# A nanobody against an Actinomycetaceae S4 domain protein

Target, an RNA-binding S4 domain-containing protein from Actinomycetaceae: MNKIEIFKIKGIIRLGQFLKLTNMAENGIDAKELIQDGFVSVNGVETTQRGLQLKDGDVVCVNVYNQTLCAKVEQISD

Starting nanobody (VHH): QVQLQESGGGLVQPGGSLRLSCAASGLIKIRLDMSWYRQAPGKERELVATTDGRSGSTQYADSVKGRFTISRDNAKNTVSLQMNSLKPEDTAVYYCNLNRRYVRISIDYWGQGTQVTVSS

Predicted complex (target, then binder):
């Protein structure tokens, strides 16, 4: 099984926020660039909507040329 | 796959001029920062000039300010370095660099370099 880092999330998180939380992007400008230019996928599907609301189990990957980094959403409640 | 090719190096007398060019090939979706570095024998590689891919702003090493000018052509993904008033101290291999750094991922491409020799 490939290592996919799991991030525990309380409440609502959007794709751009997730890239920042996981340190795939430093700021909103970086996140917007990665998403809108087509470097980000959610569950294997290219996703260009920065405001997409992520759900439990979603796997977000950033593919920049020959580099790939993935993280998984784990939504938690009390 | 991105590949970088430098050109324009050579032998020139002190006070002369050279123009370096670097062409990027391959699919480039991001407006990358484009830079020139140089490395003289026995010394560490140093930044010479850079142009920010987003703002277009430029920065230069103090040792070349007023003598060197970086320019870019985004349509051709080409960066150039106009070098005037060359001095023997400018002798080095000059490298083109394309860069964008995110926190956990970075884009970092280097050319193979072009020799600049300033000598009588």
């Amino acid at each position: 099984m490939n290592k996919i880092e799991i991030f525990k999330i309380k409440g609502i998180i959007r794709l751009g926020q997730f890239l920042k939380l996981t340190n795939m992007a430093e700021n909103g400008i970086d996140a917007k660039e990665l998403i809108q230019d087509g470097f980000v996928s959610v569950n294997g599907v290219e996703t260009t909507q920065r405001g997409l609301q992520l759900k439990d189990g979603d796997v977000v990957c950033v593919n920049v040329y020959n580099q790939t980094l993935c993280a998984k959403v784990e939504q938690i409640s009390d | 796959q991105v590949q970088l090719q430098e050109s324009g190096g050579g032998l020139v007398q002190p006070g002369g001029s050279l123009r370096l060019s670097c062409a990027a090939s391959g699919l480039i979706k991001i407006r990358l920062d484009m830079s020139w570095y140089r490395q003289a024998p026995g010394k560490e590689r140093e930044l010479v000039a850079t142009t920010d891919g987003r703002s277009g702003s430029t920065q230069y090493a103090d040792s070349v300010k007023g003598r060197f000018t970086i320019s870019r052509d985004n349509a051709k993904n080409t960066v150039s370095l106009q070098m005037n008033s060359l001095k023997p101290e400018d002798t080095a291999v000059y490298y083109c660099n394309l860069n964008r750094r995110y926190v956990r991922i970075s884009i970092d491409y280097w050319g193979q370099g072009t020799q600049v020799t300033v000598s009588s």

The site on the target includes an acidic helix carrying Asp30, Glu33 and Asp37, with Phe39 just beyond it. It extends over Thr22 to Glu26, Glu5, and a largely nonpolar stretch of strands and turn from Val62 to Leu69. The nanobody meets the helix with all three CDRs, and CDR3 continues across the strands. Residues are numbered sequentially along each chain, not by an antibody scheme.

All structures and outcomes here come from computation, with no experimental measurement behind them. Each variant carries one binder mutation and is compared with the working design, the best so far.

## The acidic helix and the strand edge

Arg54Lys, in CDR2, is strongly disfavored by the calculation. The arginine forms salt bridges with the target's Asp30 and Glu33 and lies against its Ile29, whereas the lysine variant cannot be placed reliably. Since the charge is kept, the site probably needs arginine's reach and broad guanidinium group, which can engage two carboxylates at once.

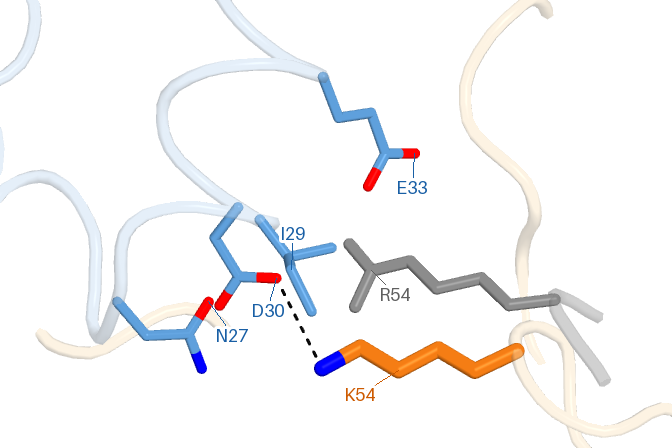
Arg54Lys beside target Ile29, Asp30 and Glu33, with the old side chain gray, the new one orange and target residues blue. Each close-up shows one of several predicted models, with close polar atoms joined by dashes; the description keeps to bonds found in a majority of the models.

With Ser106Thr, in CDR3, predicted affinity decreases. Both residues make a backbone hydrogen bond to the target's Gln67. Elsewhere, binder Val2 gains contact with target Tyr65, and binder Ile30 loses contact with target Glu33. The added methyl group may shift the loop, though the contacts offer no clear cause.

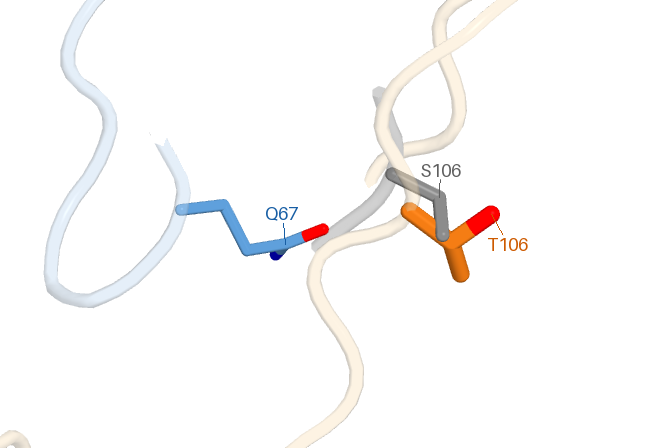
Ser106Thr with target Gln67.

Ser106Asp is expected to reduce affinity sharply. Where serine supports the backbone bond to target Gln67, aspartate yields no dependable model of the complex. A negative charge may be unwelcome near so acidic a surface.

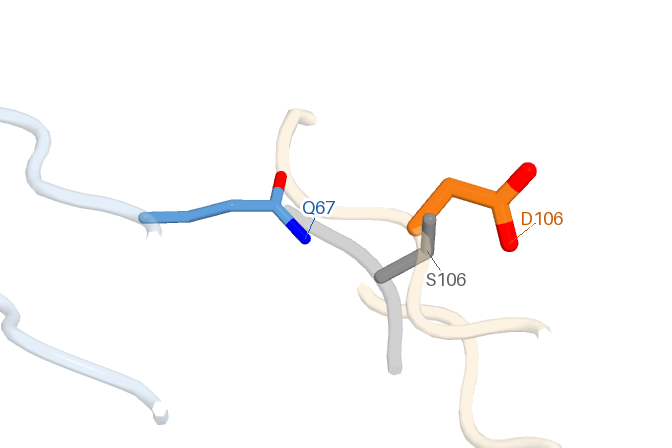
Ser106Asp with target Gln67.

The Tyr102Asp variant, also in CDR3, is expected to be a much weaker binder. The tyrosine rests on the target's Asp30 and Leu34 and hydrogen-bonds to its Glu33, and the variant's binding mode is uncertain. Aspartate removes the ring and would put a carboxylate beside two others, so lost packing and repulsion could both contribute.

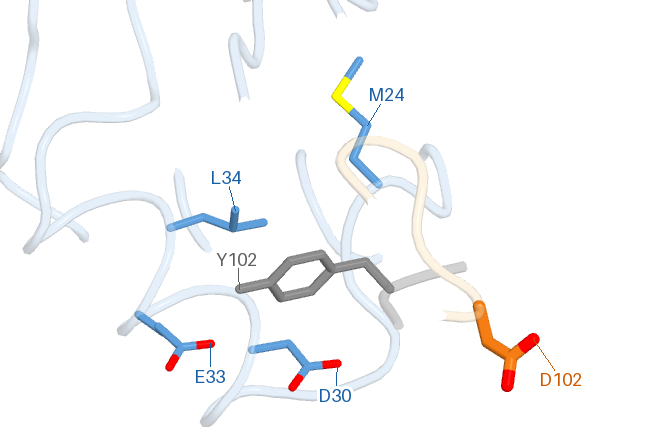
Tyr102Asp laid onto the earlier design's pose, with target Met24, Asp30, Glu33 and Leu34.

## Aliphatic side chains in CDR1 and CDR3

Ile30Asn, in CDR1, lowers predicted affinity. Asparagine keeps the isoleucine's contacts with target Glu33 and Phe39 and adds Asp37, which binder Lys29 now touches too. Yet the amide makes no hydrogen bond to the target, so it may pay for shedding water without getting anything back.

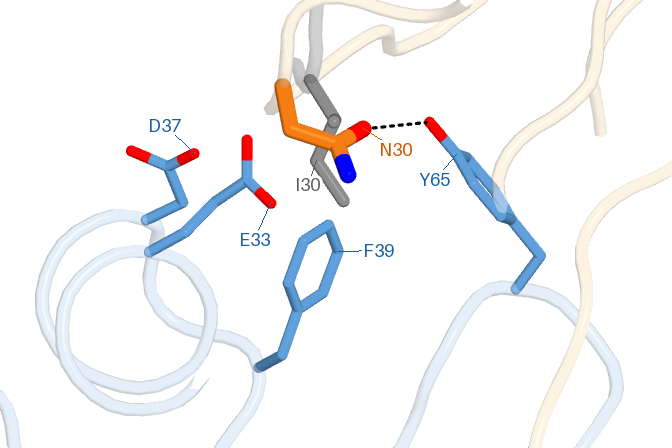
Ile30Asn among target Glu33, Asp37, Phe39 and Tyr65.

The calculation strongly disfavors Ile107Thr. This CDR3 isoleucine sits against the target's Val64 and Tyr65, and with threonine no convincing complex emerges. Both side chains branch at the beta carbon, which suggests that the patch needs isoleucine's greater nonpolar bulk.

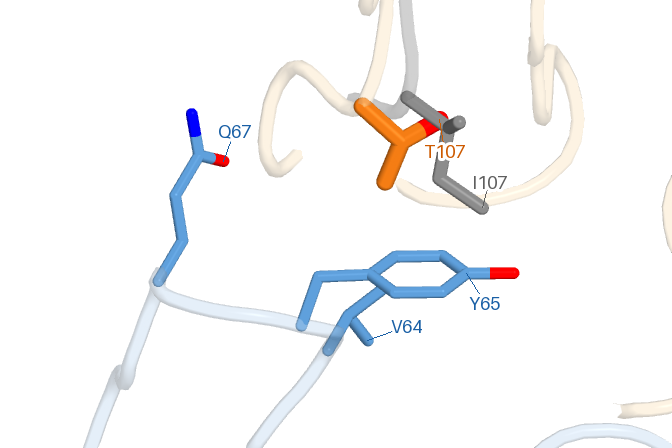
Ile107Thr near target Val64, Tyr65 and Gln67.

Val103Pro is expected to enhance affinity. The valine touches the target's Asn23 and Glu26, and proline retains both while adding Ala25. Its compact ring appears to fit this target loop more closely, and its restricted backbone may hold CDR3 in a suitable bend. This variant becomes the working design.

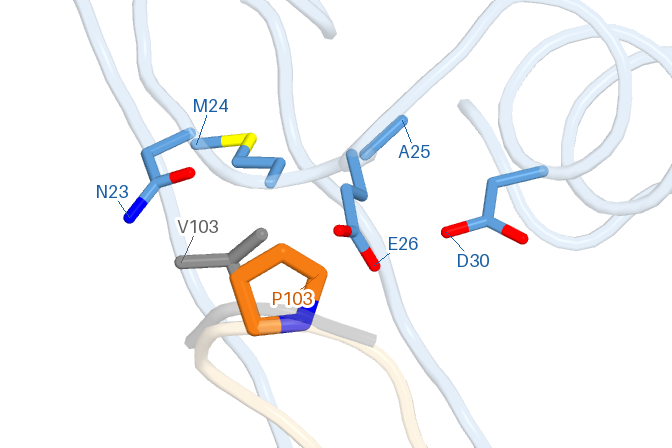
Val103Pro against the target segment from Asn23 to Glu26, with Asp30 nearby.

Predicted affinity decreases steeply with Ile105Ser. In the working design, this isoleucine lies on the target's Val64, Gln67 and Leu69, while the serine variant has no trustworthy placement. A small polar residue would leave much of that nonpolar surface uncovered, a likely reason for the loss.

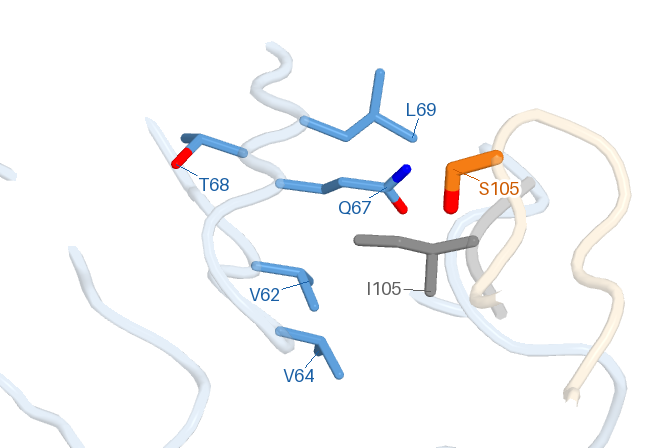
Ile105Ser over target Val62, Val64, Gln67, Thr68 and Leu69.

Ile30Val is disfavored by the calculation. Valine, one carbon shorter, still meets the target's Phe39 but no longer reaches its Glu33. It seems to give up packing without offering a polar group in exchange.

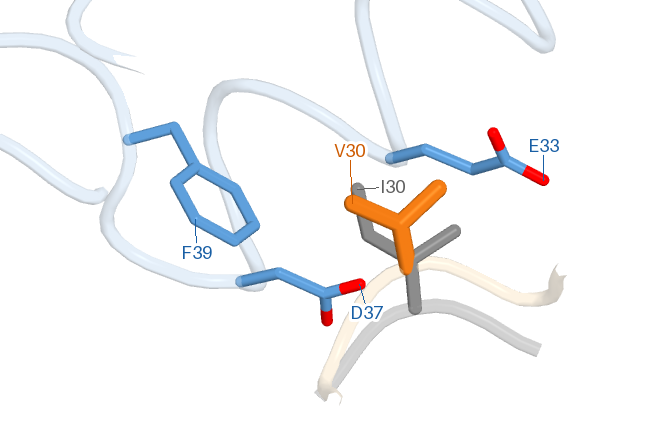
Ile30Val beside target Glu33, Asp37 and Phe39.

## The CDR1 rim and CDR3 positions 102 and 103

Arg31Tyr, in CDR1, is expected to give a weaker binder. The arginine has no persistent contact with the target, whereas tyrosine touches target Glu33 and Asp37 and hydrogen-bonds to Asp37. These gains do not explain the outcome. One possibility is that arginine's charge helps at a distance by attracting the acidic helix.

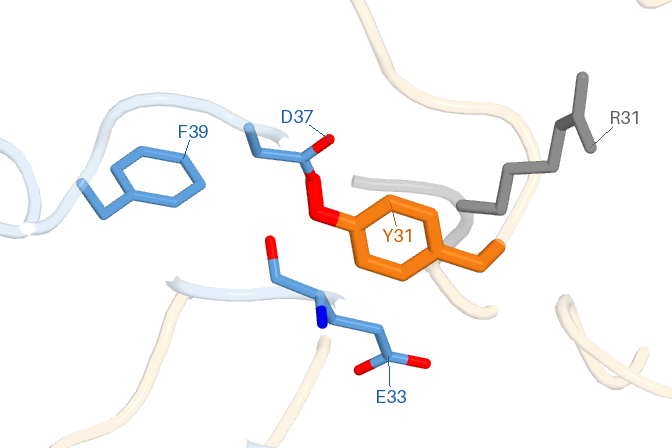
Arg31Tyr near target Glu33, Asp37 and Phe39.

Pro103Glu brings a large decrease in predicted affinity. Proline fits against the target's Asn23, Ala25 and Glu26, but the glutamate variant finds no reliable binding position. The mutation frees the backbone and would bring a long acidic side chain close to target Glu26, and either change could be costly.

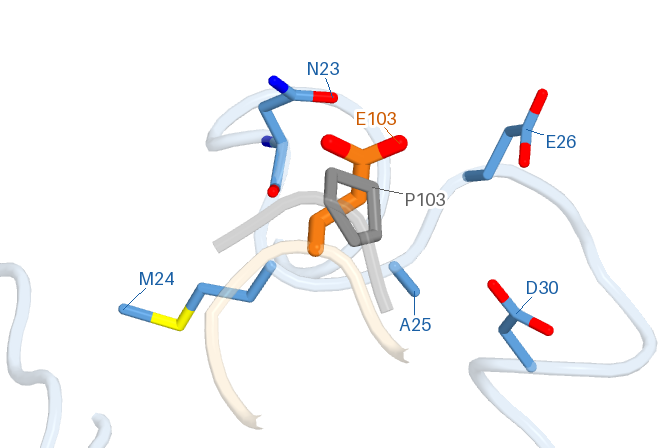
Pro103Glu laid onto the earlier design's pose, with target Asn23 to Glu26 and Asp30.

Arg31His is expected to reduce affinity. Histidine touches the target's Glu33, where arginine had no lasting partner. However, binder Arg100 loses its salt bridge to that glutamate, and binder Ile30 loses contact with target Phe39. Histidine is mostly neutral, so this outcome also fits a role for positive charge at position 31.

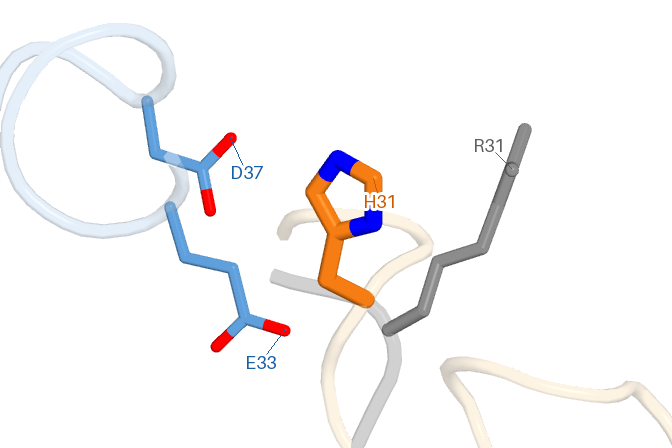
Arg31His near target Glu33 and Asp37.

Tyr102Leu is heavily disfavored by the calculation. Leucine keeps the contact with target Leu34 but gives up the packing on Asp30 and the hydrogen bond to Glu33. Binder Arg31 gains a salt bridge to target Asp37, and both it and binder Arg54 now lie against target Glu33, without making up the loss. Together with the aspartate variant, this suggests that the position needs tyrosine's combination of ring and hydroxyl.

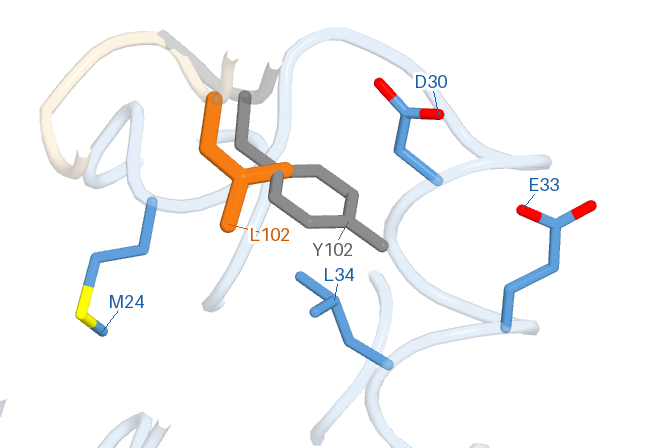
Tyr102Leu with target Met24, Asp30, Glu33 and Leu34.

The Pro103Leu variant is expected to be a far weaker binder. Leucine touches the target's Asn23 and Glu26, as valine did, but lacks proline's contact with Ala25. That difference seems too small to account for so large an effect. Across the residues tried here, compactness and backbone restraint are the likelier requirements.

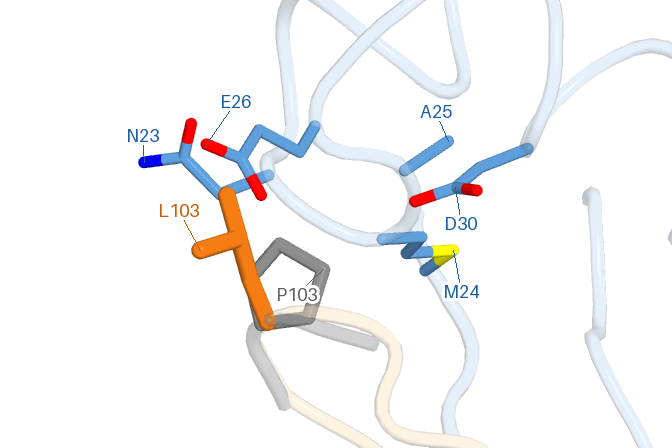
Pro103Leu against target Asn23 to Glu26, with Asp30 nearby.

## The end of the helix and the strand face

With Ile30Thr, predicted affinity increases. Threonine preserves the packing on target Glu33 and Phe39, extends it to Asp37, and hydrogen-bonds to both acidic residues. Binder Lys29 also gains a hydrogen bond to the backbone of target Gly38. Threonine appears to suit this mixed surface by pairing a methyl group with a well-placed hydroxyl: valine has a similar shape but no donor, and asparagine formed no such bonds. The mutation joins Val103Pro in the working design.

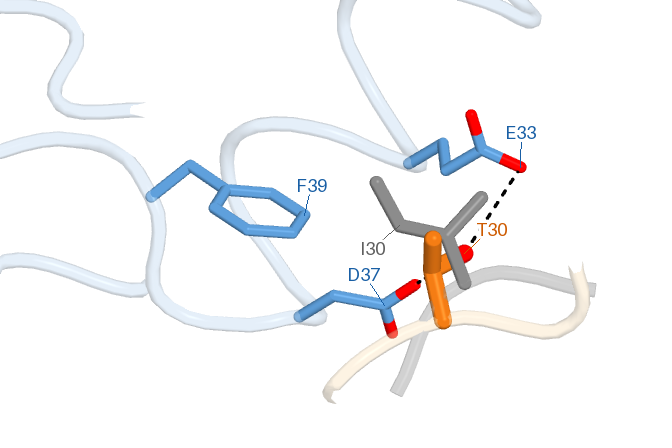
Ile30Thr beside target Glu33, Asp37 and Phe39.

Ser106Asp, now made on the Ile30Thr/Val103Pro background, is strongly disfavored by the calculation. This time the complex can be modelled, and the backbone bond to target Gln67 survives. Binder Arg54 gains packing on target Glu33, and binder Ile105 on target Val62. In CDR1, however, Thr30 loses both of its hydrogen bonds and Lys29 loses its bond to target Gly38. The aspartate may shift the whole nanobody, with a cost that appears well away from the mutation.

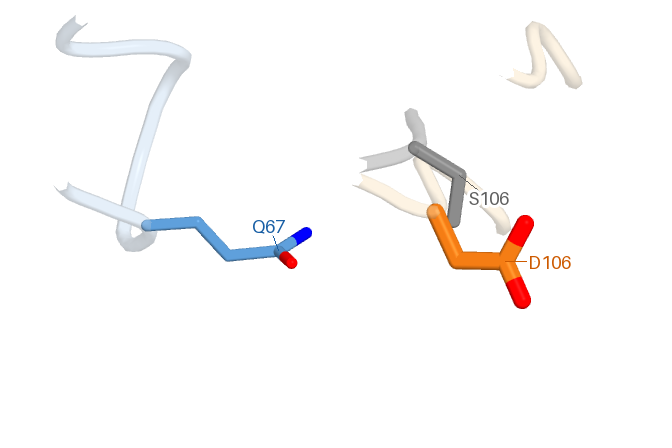
Ser106Asp with target Gln67.

Arg104Ser is expected to reduce affinity greatly. This CDR3 arginine forms a salt bridge with the target's Glu5, hydrogen-bonds to the backbone of its Thr22, and lies along its Asn23 and Leu69. The serine variant gives no credible bound arrangement. Serine is uncharged and presumably too short to link these separate parts of the target.

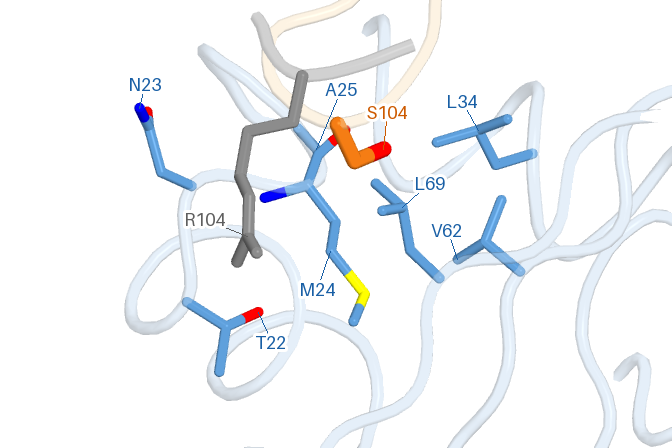
Arg104Ser laid onto the earlier design's pose, with target Thr22 to Ala25, Leu34, Val62 and Leu69.

## What the target wants from a binder

The best design overall is Ile30Thr/Val103Pro. Its predicted affinity is much higher than that of the starting nanobody, although confidence in the modelled interface is only moderate.

Final sequence: QVQLQESGGGLVQPGGSLRLSCAASGLIKTRLDMSWYRQAPGKERELVATTDGRSGSTQYADSVKGRFTISRDNAKNTVSLQMNSLKPEDTAVYYCNLNRRYPRISIDYWGQGTQVTVSS

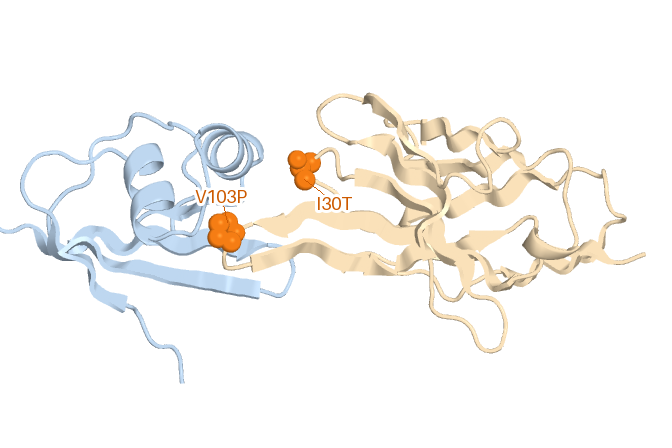
The final complex, with the target pale blue, the binder pale orange and the side chains that differ from the start as orange spheres.

Against the target's acidic helix, the predictions favor arginine at binder position 54 to span Asp30 and Glu33, and tyrosine at 102 to cover Leu34 while bonding to Glu33. Threonine is preferred at binder position 30, where target Glu33 and Asp37 border Phe39. Arginine is also preferred at binder position 31, despite having no steady contact.

Along the rest of CDR3, the predictions favor a compact, rigid proline at 103 and a long, basic arginine at 104 that reaches target Glu5. They also favor the nonpolar bulk of isoleucine at 105 and 107, over the target's Val64, Tyr65 and Leu69, with a small, neutral serine between them. Binder Val2, Lys29, Arg100 and Tyr109 contact the target too, but their importance is untested.

The calculation argues against acidic residues at binder positions 102, 103 and 106, and against small polar residues at 104, 105 and 107. Even conservative swaps, such as lysine at 54 or threonine at 106, lower predicted affinity. Extra contacts alone are a poor guide, since several disfavored variants gain them.